# Nanobody substitutions at the surface of a DUF2147 protein

An arginine stands out on one loop of the target, a DUF2147 domain-containing protein from Pseudomonadota, at a site that also includes loop glutamates and hydrophobic strand residues. The binder is a 120-residue nanobody.

Target sequence: MRFYCLALLAALPAAAHAAEPITGQWVTKEAKAIVTIAPCGGGLLCGKVTKALKPFTEGNGLDIRNPDPALRTRPIVGLTILSGFKDTGRDWRGRIYNPEEGRDYRSILRRLPDGSLEVKGCWGIFCQTQNWKAVR

Starting binder sequence: EVQLVESGGGLVQPGGSLTLSCAASGSISSFYYLAWYRQAPGKKRELVAEIRRDGSTLYMDSVKGRFTISRDNAKNSVYLQMNSLRAEDTAVYYCAAPGGNIFPFGSRHWGQGTLVTVSS

Co-folded model of the target and the binder:
């Protein structure tokens, strides 16, 4: 007697368009810090500074320029600088915080084909772009 | 690119006063902060005082009550009034402004510095 196992190929429903995953660890431009992107509730992604690769001497390593005085004693290591990123199907959209200026900006994150992270920040119609490398 | 030029440094005795000035090549009214840093020989550059666009100020603990930062947007200038000067205030003083970089861990605008020497 031979038992034949029939492999049922379940037809998966066509997935809605989803942006390329951006979770993981990223090295900022000029290798100054590692930012870790992870879920932060509500289907959103956030990015924290998880390691200083070079010293944060401006502001003595603290978030001293934050507009909220109660937050100015926060260390930059452990600080969320990418907040509220929502999957739009093409990219991720949220805000980027620059602690050296105490300002946040509208931001767009996209995984590039080479595996790097395209980081766009915008003030009104003016945008700047950086590429961050994945930690291997 | 904005240029920053410091002036008003010099030799002063302990307990004396100096006013440092920083002239910008363009409007400072849009800058979110303007700051004074100092660097003593053999030490890292450190934040001394900062003034924000909303007029709030920050001082390092050792200068509180002795130094006052102010700005004059009409003159595109930032000032540091230094009173009750001590030998440990001897340093090159630098004016700093935001680099206009949206991204964290970028560069900023610096002046060339002005030397303050506190010595009898």

All structures and outcomes are computed rather than measured, with each substitution judged from its predicted interface. Every variant is made from the template, the best design up to that point. Numbering runs sequentially along each chain and follows no antibody scheme.

## 1. R108E

With R108E in CDR3, the binder is predicted to bind the target more readily. The starting design has no reliable placement, whereas binder Glu108 forms a salt bridge with target Arg65 and lies against target Glu58 despite their shared charge. Removing a positive charge near Arg65 probably helps. This variant becomes the template.

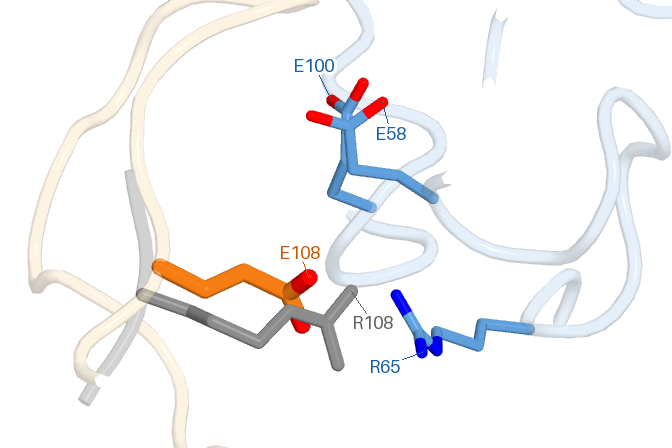
R108E with target Glu58, Arg65 and Glu100; close-ups show the old side chain in gray, the new in orange and target residues in blue. The close-ups each come from a single predicted structure, whose polar contacts are dashed; only those that persist from model to model count as bonds in the text.

## 2. L58R

With L58R in place in CDR2, the binder falls far behind the template in predicted binding. Binder Leu58 rests against target Ile64, but the arginine variant cannot be placed with confidence. A likely cause is the exchange of a hydrophobic contact for a charge beside an already basic loop. Leu58 stays.

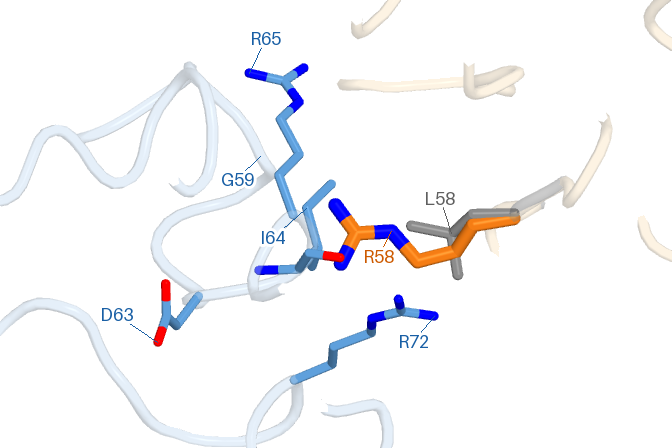
L58R, laid onto the template's pose, with target Ile64, Arg65 and Arg72.

## 3. F103M

Given F103M in CDR3, the variant is expected to surpass the template in binding. Binder Phe103 covers target residues 119 to 121 and 128 to 130. Met103 still touches target Val119, Gln128 and Gln130, reaches Ile96, and adds a backbone hydrogen bond to Gln128 alongside that to Asn98. The flexible methionine may fit these strands better than a rigid ring. Elsewhere, binder Tyr33 gains a hydrogen bond to target Arg65. F103M is carried forward.

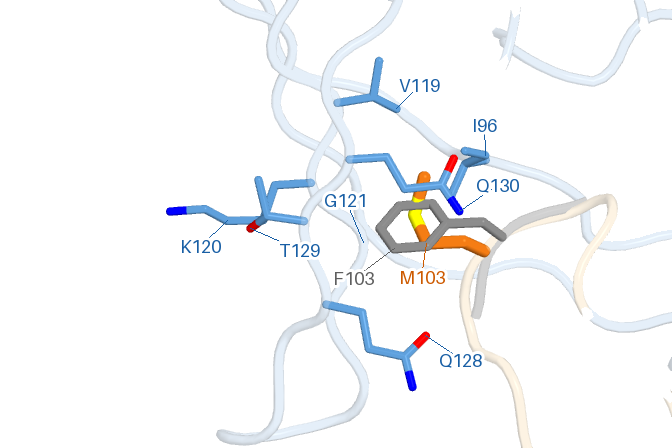
F103M with target Ile96, Val119, Gln128 and Gln130.

## 4. E108W

Should the binder carry E108W, its predicted affinity holds about steady. The salt bridge to target Arg65 disappears, while binder Trp108 lies against target Glu58 and Glu100 and hydrogen bonds to the latter. These contacts may compensate, suggesting that the salt bridge is replaceable. The template keeps Glu108.

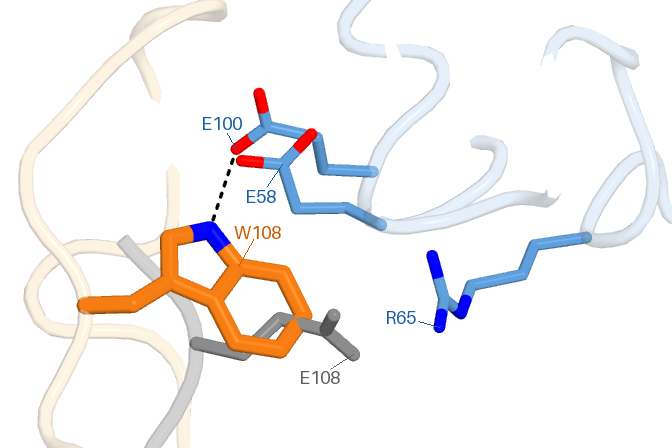
E108W with target Glu58, Arg65 and Glu100.

## 5. P98K

P98K in CDR3 renders the binder far less potent in modelled binding. Binder Pro98 only grazes target Glu101. Lys98 forms salt bridges with target Glu58 and Glu100 but approaches target Lys32, and the hydrogen bond from binder Tyr33 to target Arg65 is lost. Proline may hold a loop shape worth more than the new charge pairs, and it is retained.

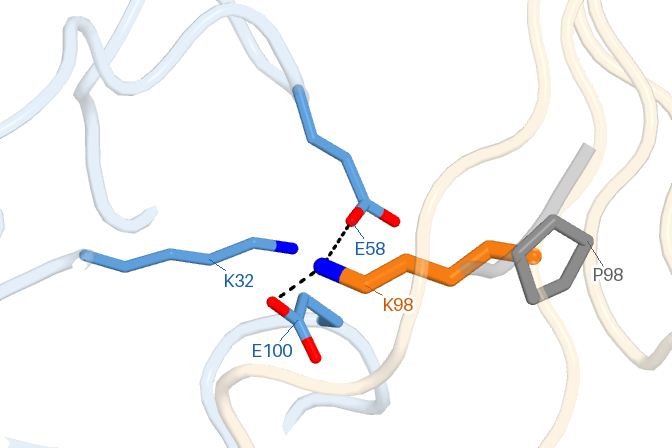
P98K, with the old binder laid onto the new pose, beside target Lys32, Glu58 and Glu100.

## 6. P104Y

Bearing P104Y in CDR3, the binder is predicted to bind less readily. Binder Pro104 sits on target Ile81 and Ile96. Tyr104 leaves them for a surface including target Phe56, Glu58 and Glu100, while binder Tyr33 and Tyr37 lose their hydrogen bonds to target Arg65. The large ring seems to gain its contacts by disturbing others. Pro104 stays.

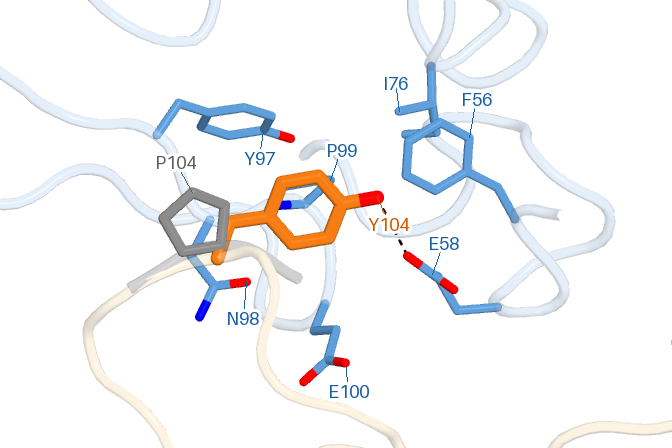
P104Y with target Phe56, Glu58, Ile76, Asn98 and Glu100.

## 7. E108K

With E108K in place, the binder is computed to underperform the template. Binder Lys108 still touches target Glu58, but the salt bridge with target Arg65 becomes a close approach of like charges. Together with the starting arginine, this suggests that positive charge is unwelcome here. The substitution is dropped.

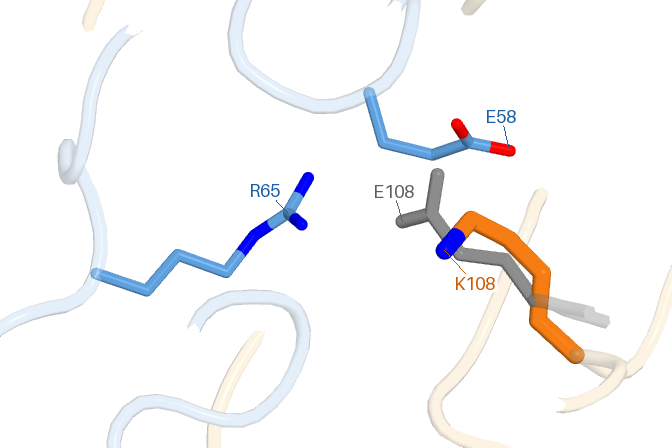
E108K with target Glu58 and Arg65.

## 8. L58I

Given L58I, the variant is expected to fall short of the template in binding. Binder Ile58 makes only a glancing contact with target Ile64, and binder Arg52 loses touch with target Arg72. Isoleucine is similarly hydrophobic but branches nearer the backbone, so shape probably matters here. The binder keeps Leu58.

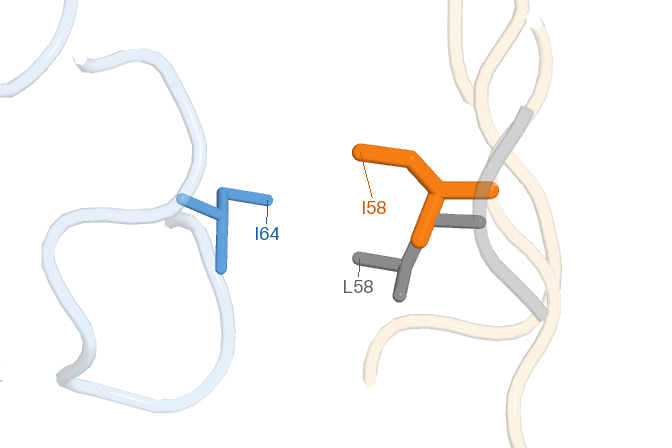
L58I with target Ile64.

## 9. G100R and E108W

Should the binder carry both G100R and E108W in CDR3, its affinity is predicted to rise. Binder Gly100 makes a backbone hydrogen bond to target Glu101, whereas Arg100 makes one to target Gln128. Binder Trp108 again trades the Arg65 salt bridge for contact with target Glu100.

E108W alone changes little on this template, so the gain appears to require G100R, by itself or together with the tryptophan. The arginine forms no salt bridge and may instead act through loop conformation. Both substitutions enter the template.

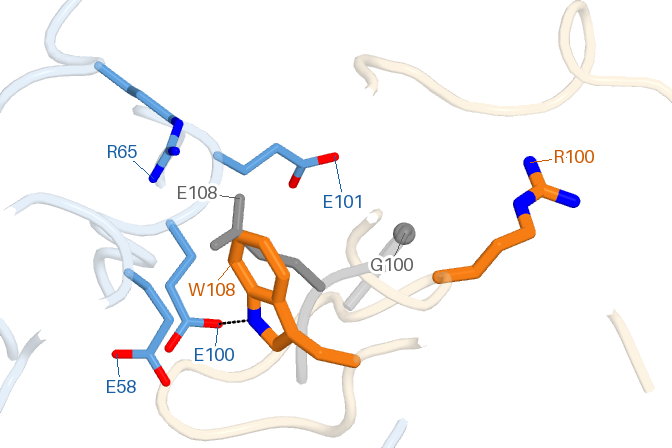
G100R and E108W with target Glu58, Arg65, Glu100 and Glu101.

## 10. R52Y

R52Y in CDR2 leaves the binder with far weaker predicted binding. Binder Arg52 lies close to target Arg65, an apparent repulsion, and Tyr52 scarcely reaches that residue. Removing the like charge might seem helpful, and the contacts do not explain the loss. Arg52 is retained.

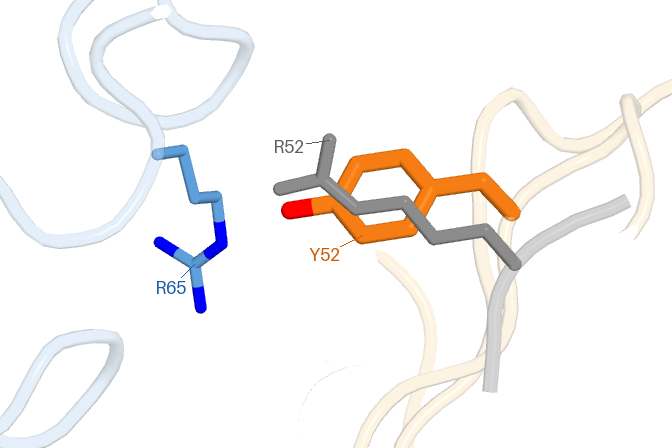
R52Y with target Arg65.

## 11. P104A

Carrying P104A, the binder is expected to bind less readily. Binder Ala104 keeps proline's contacts with target Asn98 and Gln130 but loses Ile96. Neighbouring binder Asn101 and Met103 lose backbone hydrogen bonds to target Asn98, and Met103 also loses its bond to Gln128. As with tyrosine, the cost may lie in giving up both the Ile96 contact and proline's backbone restraint. The template is unchanged.

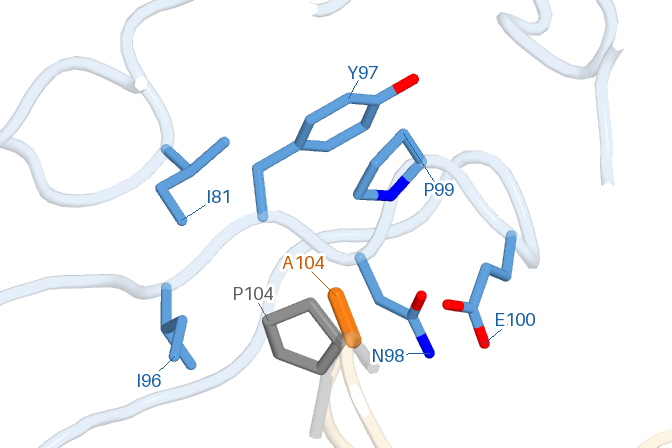
P104A with target Ile81, Ile96 and Asn98.

## 12. E50D and L58R

With E50D and L58R in place in CDR2, the binder is predicted to underperform the template by a wide margin. Binder Asp50 preserves the salt bridge to target Arg65. Binder Arg58 replaces hydrophobic contact with target Ile64 by a hydrogen bond to its backbone, and comes close to target Arg65 and Arg72. Variant 2 makes L58R the likelier cause, although the effect of E50D alone is unknown. Neither is kept.

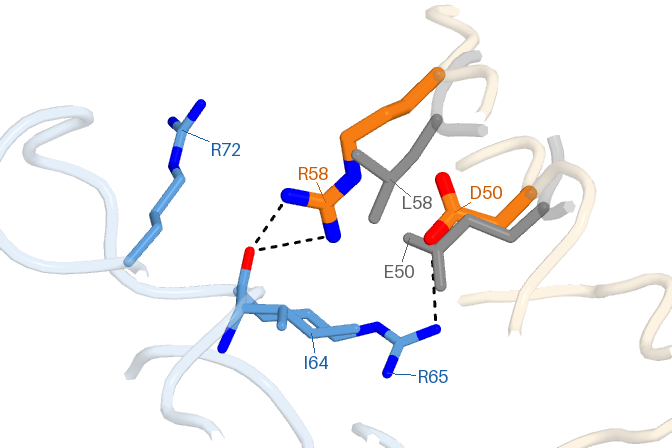
E50D and L58R with target Ile64, Arg65 and Arg72.

## 13. S107D

Given S107D in CDR3, the variant is expected to roughly equal the template in binding. Binder Ser107 has no consistent partner, while Asp107 forms a salt bridge with target Lys29. The cost of stripping water from both charges may cancel their attraction. Ser107 stays.

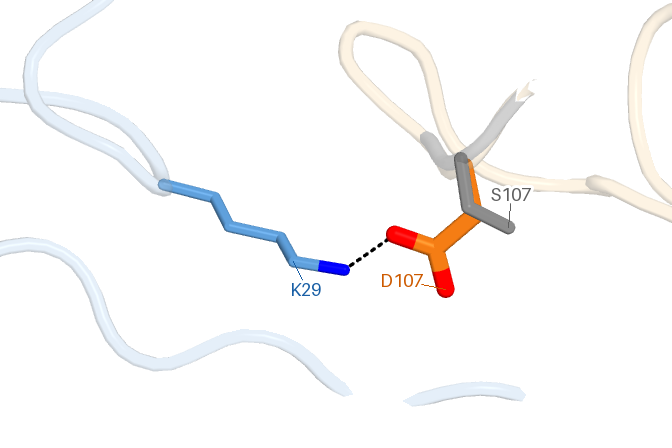
S107D with target Lys29.

## 14. Y33H and I102H

Should the binder carry Y33H in CDR1 and I102H in CDR3, its computed affinity falls. Binder His33 still touches target Arg65 but lacks tyrosine's hydrogen bond to it. Binder His102 keeps isoleucine's contacts with target Tyr105, Gly121 and Gln128, exchanges Cys122 for Trp123, and hydrogen bonds to the Gly121 backbone. Binder Met103 loses its backbone bond to target Gln128. This variant alone cannot apportion the loss, and both substitutions are dropped.

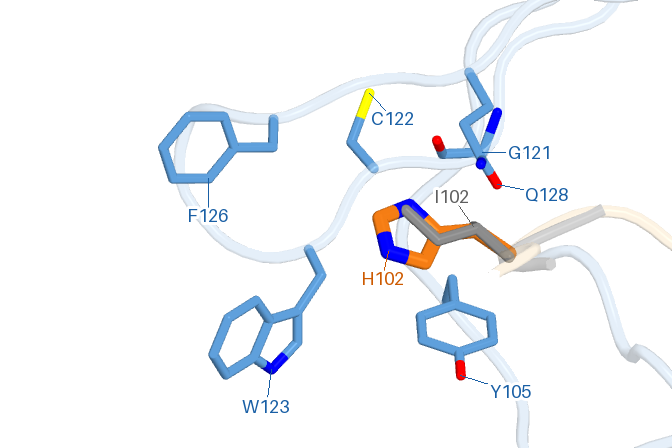
I102H with target Tyr105, Gly121, Cys122, Trp123 and Gln128.

## 15. Y32F

Y32F in CDR1 makes the binder neither clearly more nor less potent in predicted binding. Binder Phe32 lies against target Glu101 just as Tyr32 does, so the hydroxyl appears dispensable. The template keeps Tyr32.

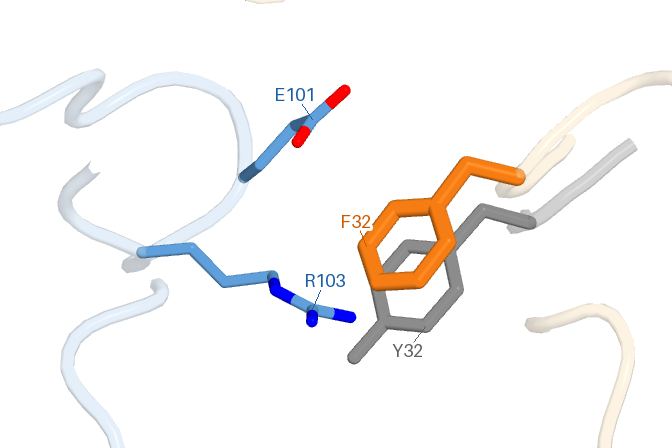
Y32F with target Glu101 and Arg103.

## 16. Y33H

With Y33H alone, the binder is predicted to bind about as before. Binder His33 remains against target Arg65 but loses tyrosine's hydrogen bonds to that residue and to the target Glu100 backbone. Ring contact may therefore be enough here. The loss in variant 14 probably involves I102H, alone or in combination, perhaps because a polar ring suits the strands less well than isoleucine. Tyr33 stays.

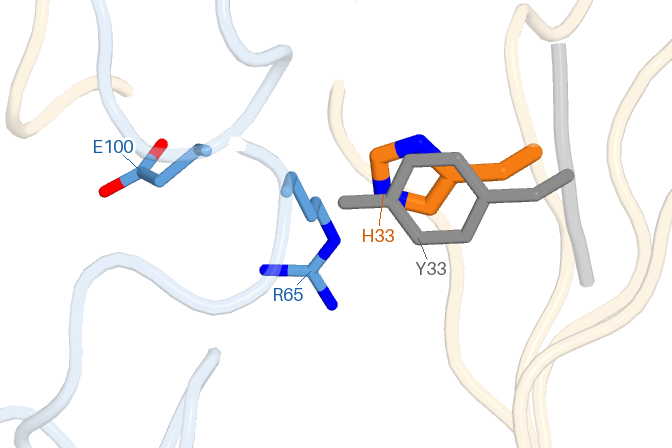
Y33H with target Arg65 and Glu100.

## The final design

The best design is variant 9, which differs from the start by G100R, F103M and R108W. Its predicted binding is far better than that of the starting design, and its interface is modelled with moderate confidence.

Final binder sequence: EVQLVESGGGLVQPGGSLTLSCAASGSISSFYYLAWYRQAPGKKRELVAEIRRDGSTLYMDSVKGRFTISRDNAKNSVYLQMNSLRAEDTAVYYCAAPGRNIMPFGSWHWGQGTLVTVSS

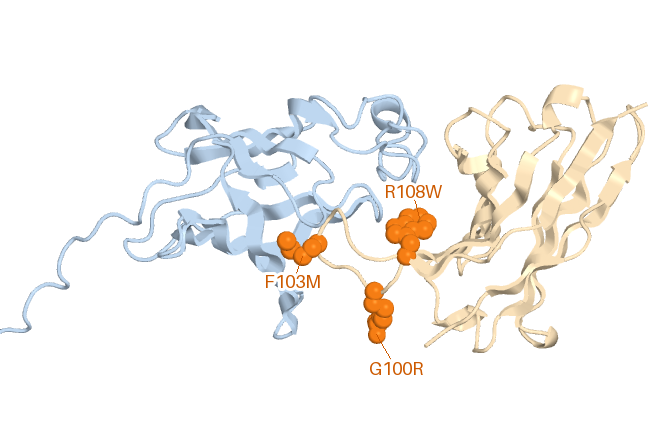
The final complex, with the target in pale blue, the binder in pale orange and side chains that differ from the start as orange spheres.

## What the target wants from a binder

The predictions favor a CDR3 whose residues 100 to 104 make backbone hydrogen bonds to target Asn98, Gln128 and Gln130 while presenting nonpolar side chains to the strands. Binder Ile102 meets target Tyr105 and Gly121, flexible Met103 meets Ile96 and Val119, and Pro104 meets Ile96. Binder Phe105, never varied, adds contact with target Phe56 and Ile81. Arginine is preferred to glycine at binder position 100, at least alongside Trp108.

A second patch centers on target Arg65, which is surrounded by binder Tyr33, framework Tyr37 and acidic Glu50, with binder Leu58 against neighbouring target Ile64. Binder position 108 accepts glutamate or tryptophan.

The predictions disfavor positive charge at binder positions 58, 98 and 108, isoleucine at 58, tyrosine in place of Arg52, and the tested replacements of Pro98 and Pro104. They favor preserving loop shape and close hydrophobic fit over simply adding salt bridges.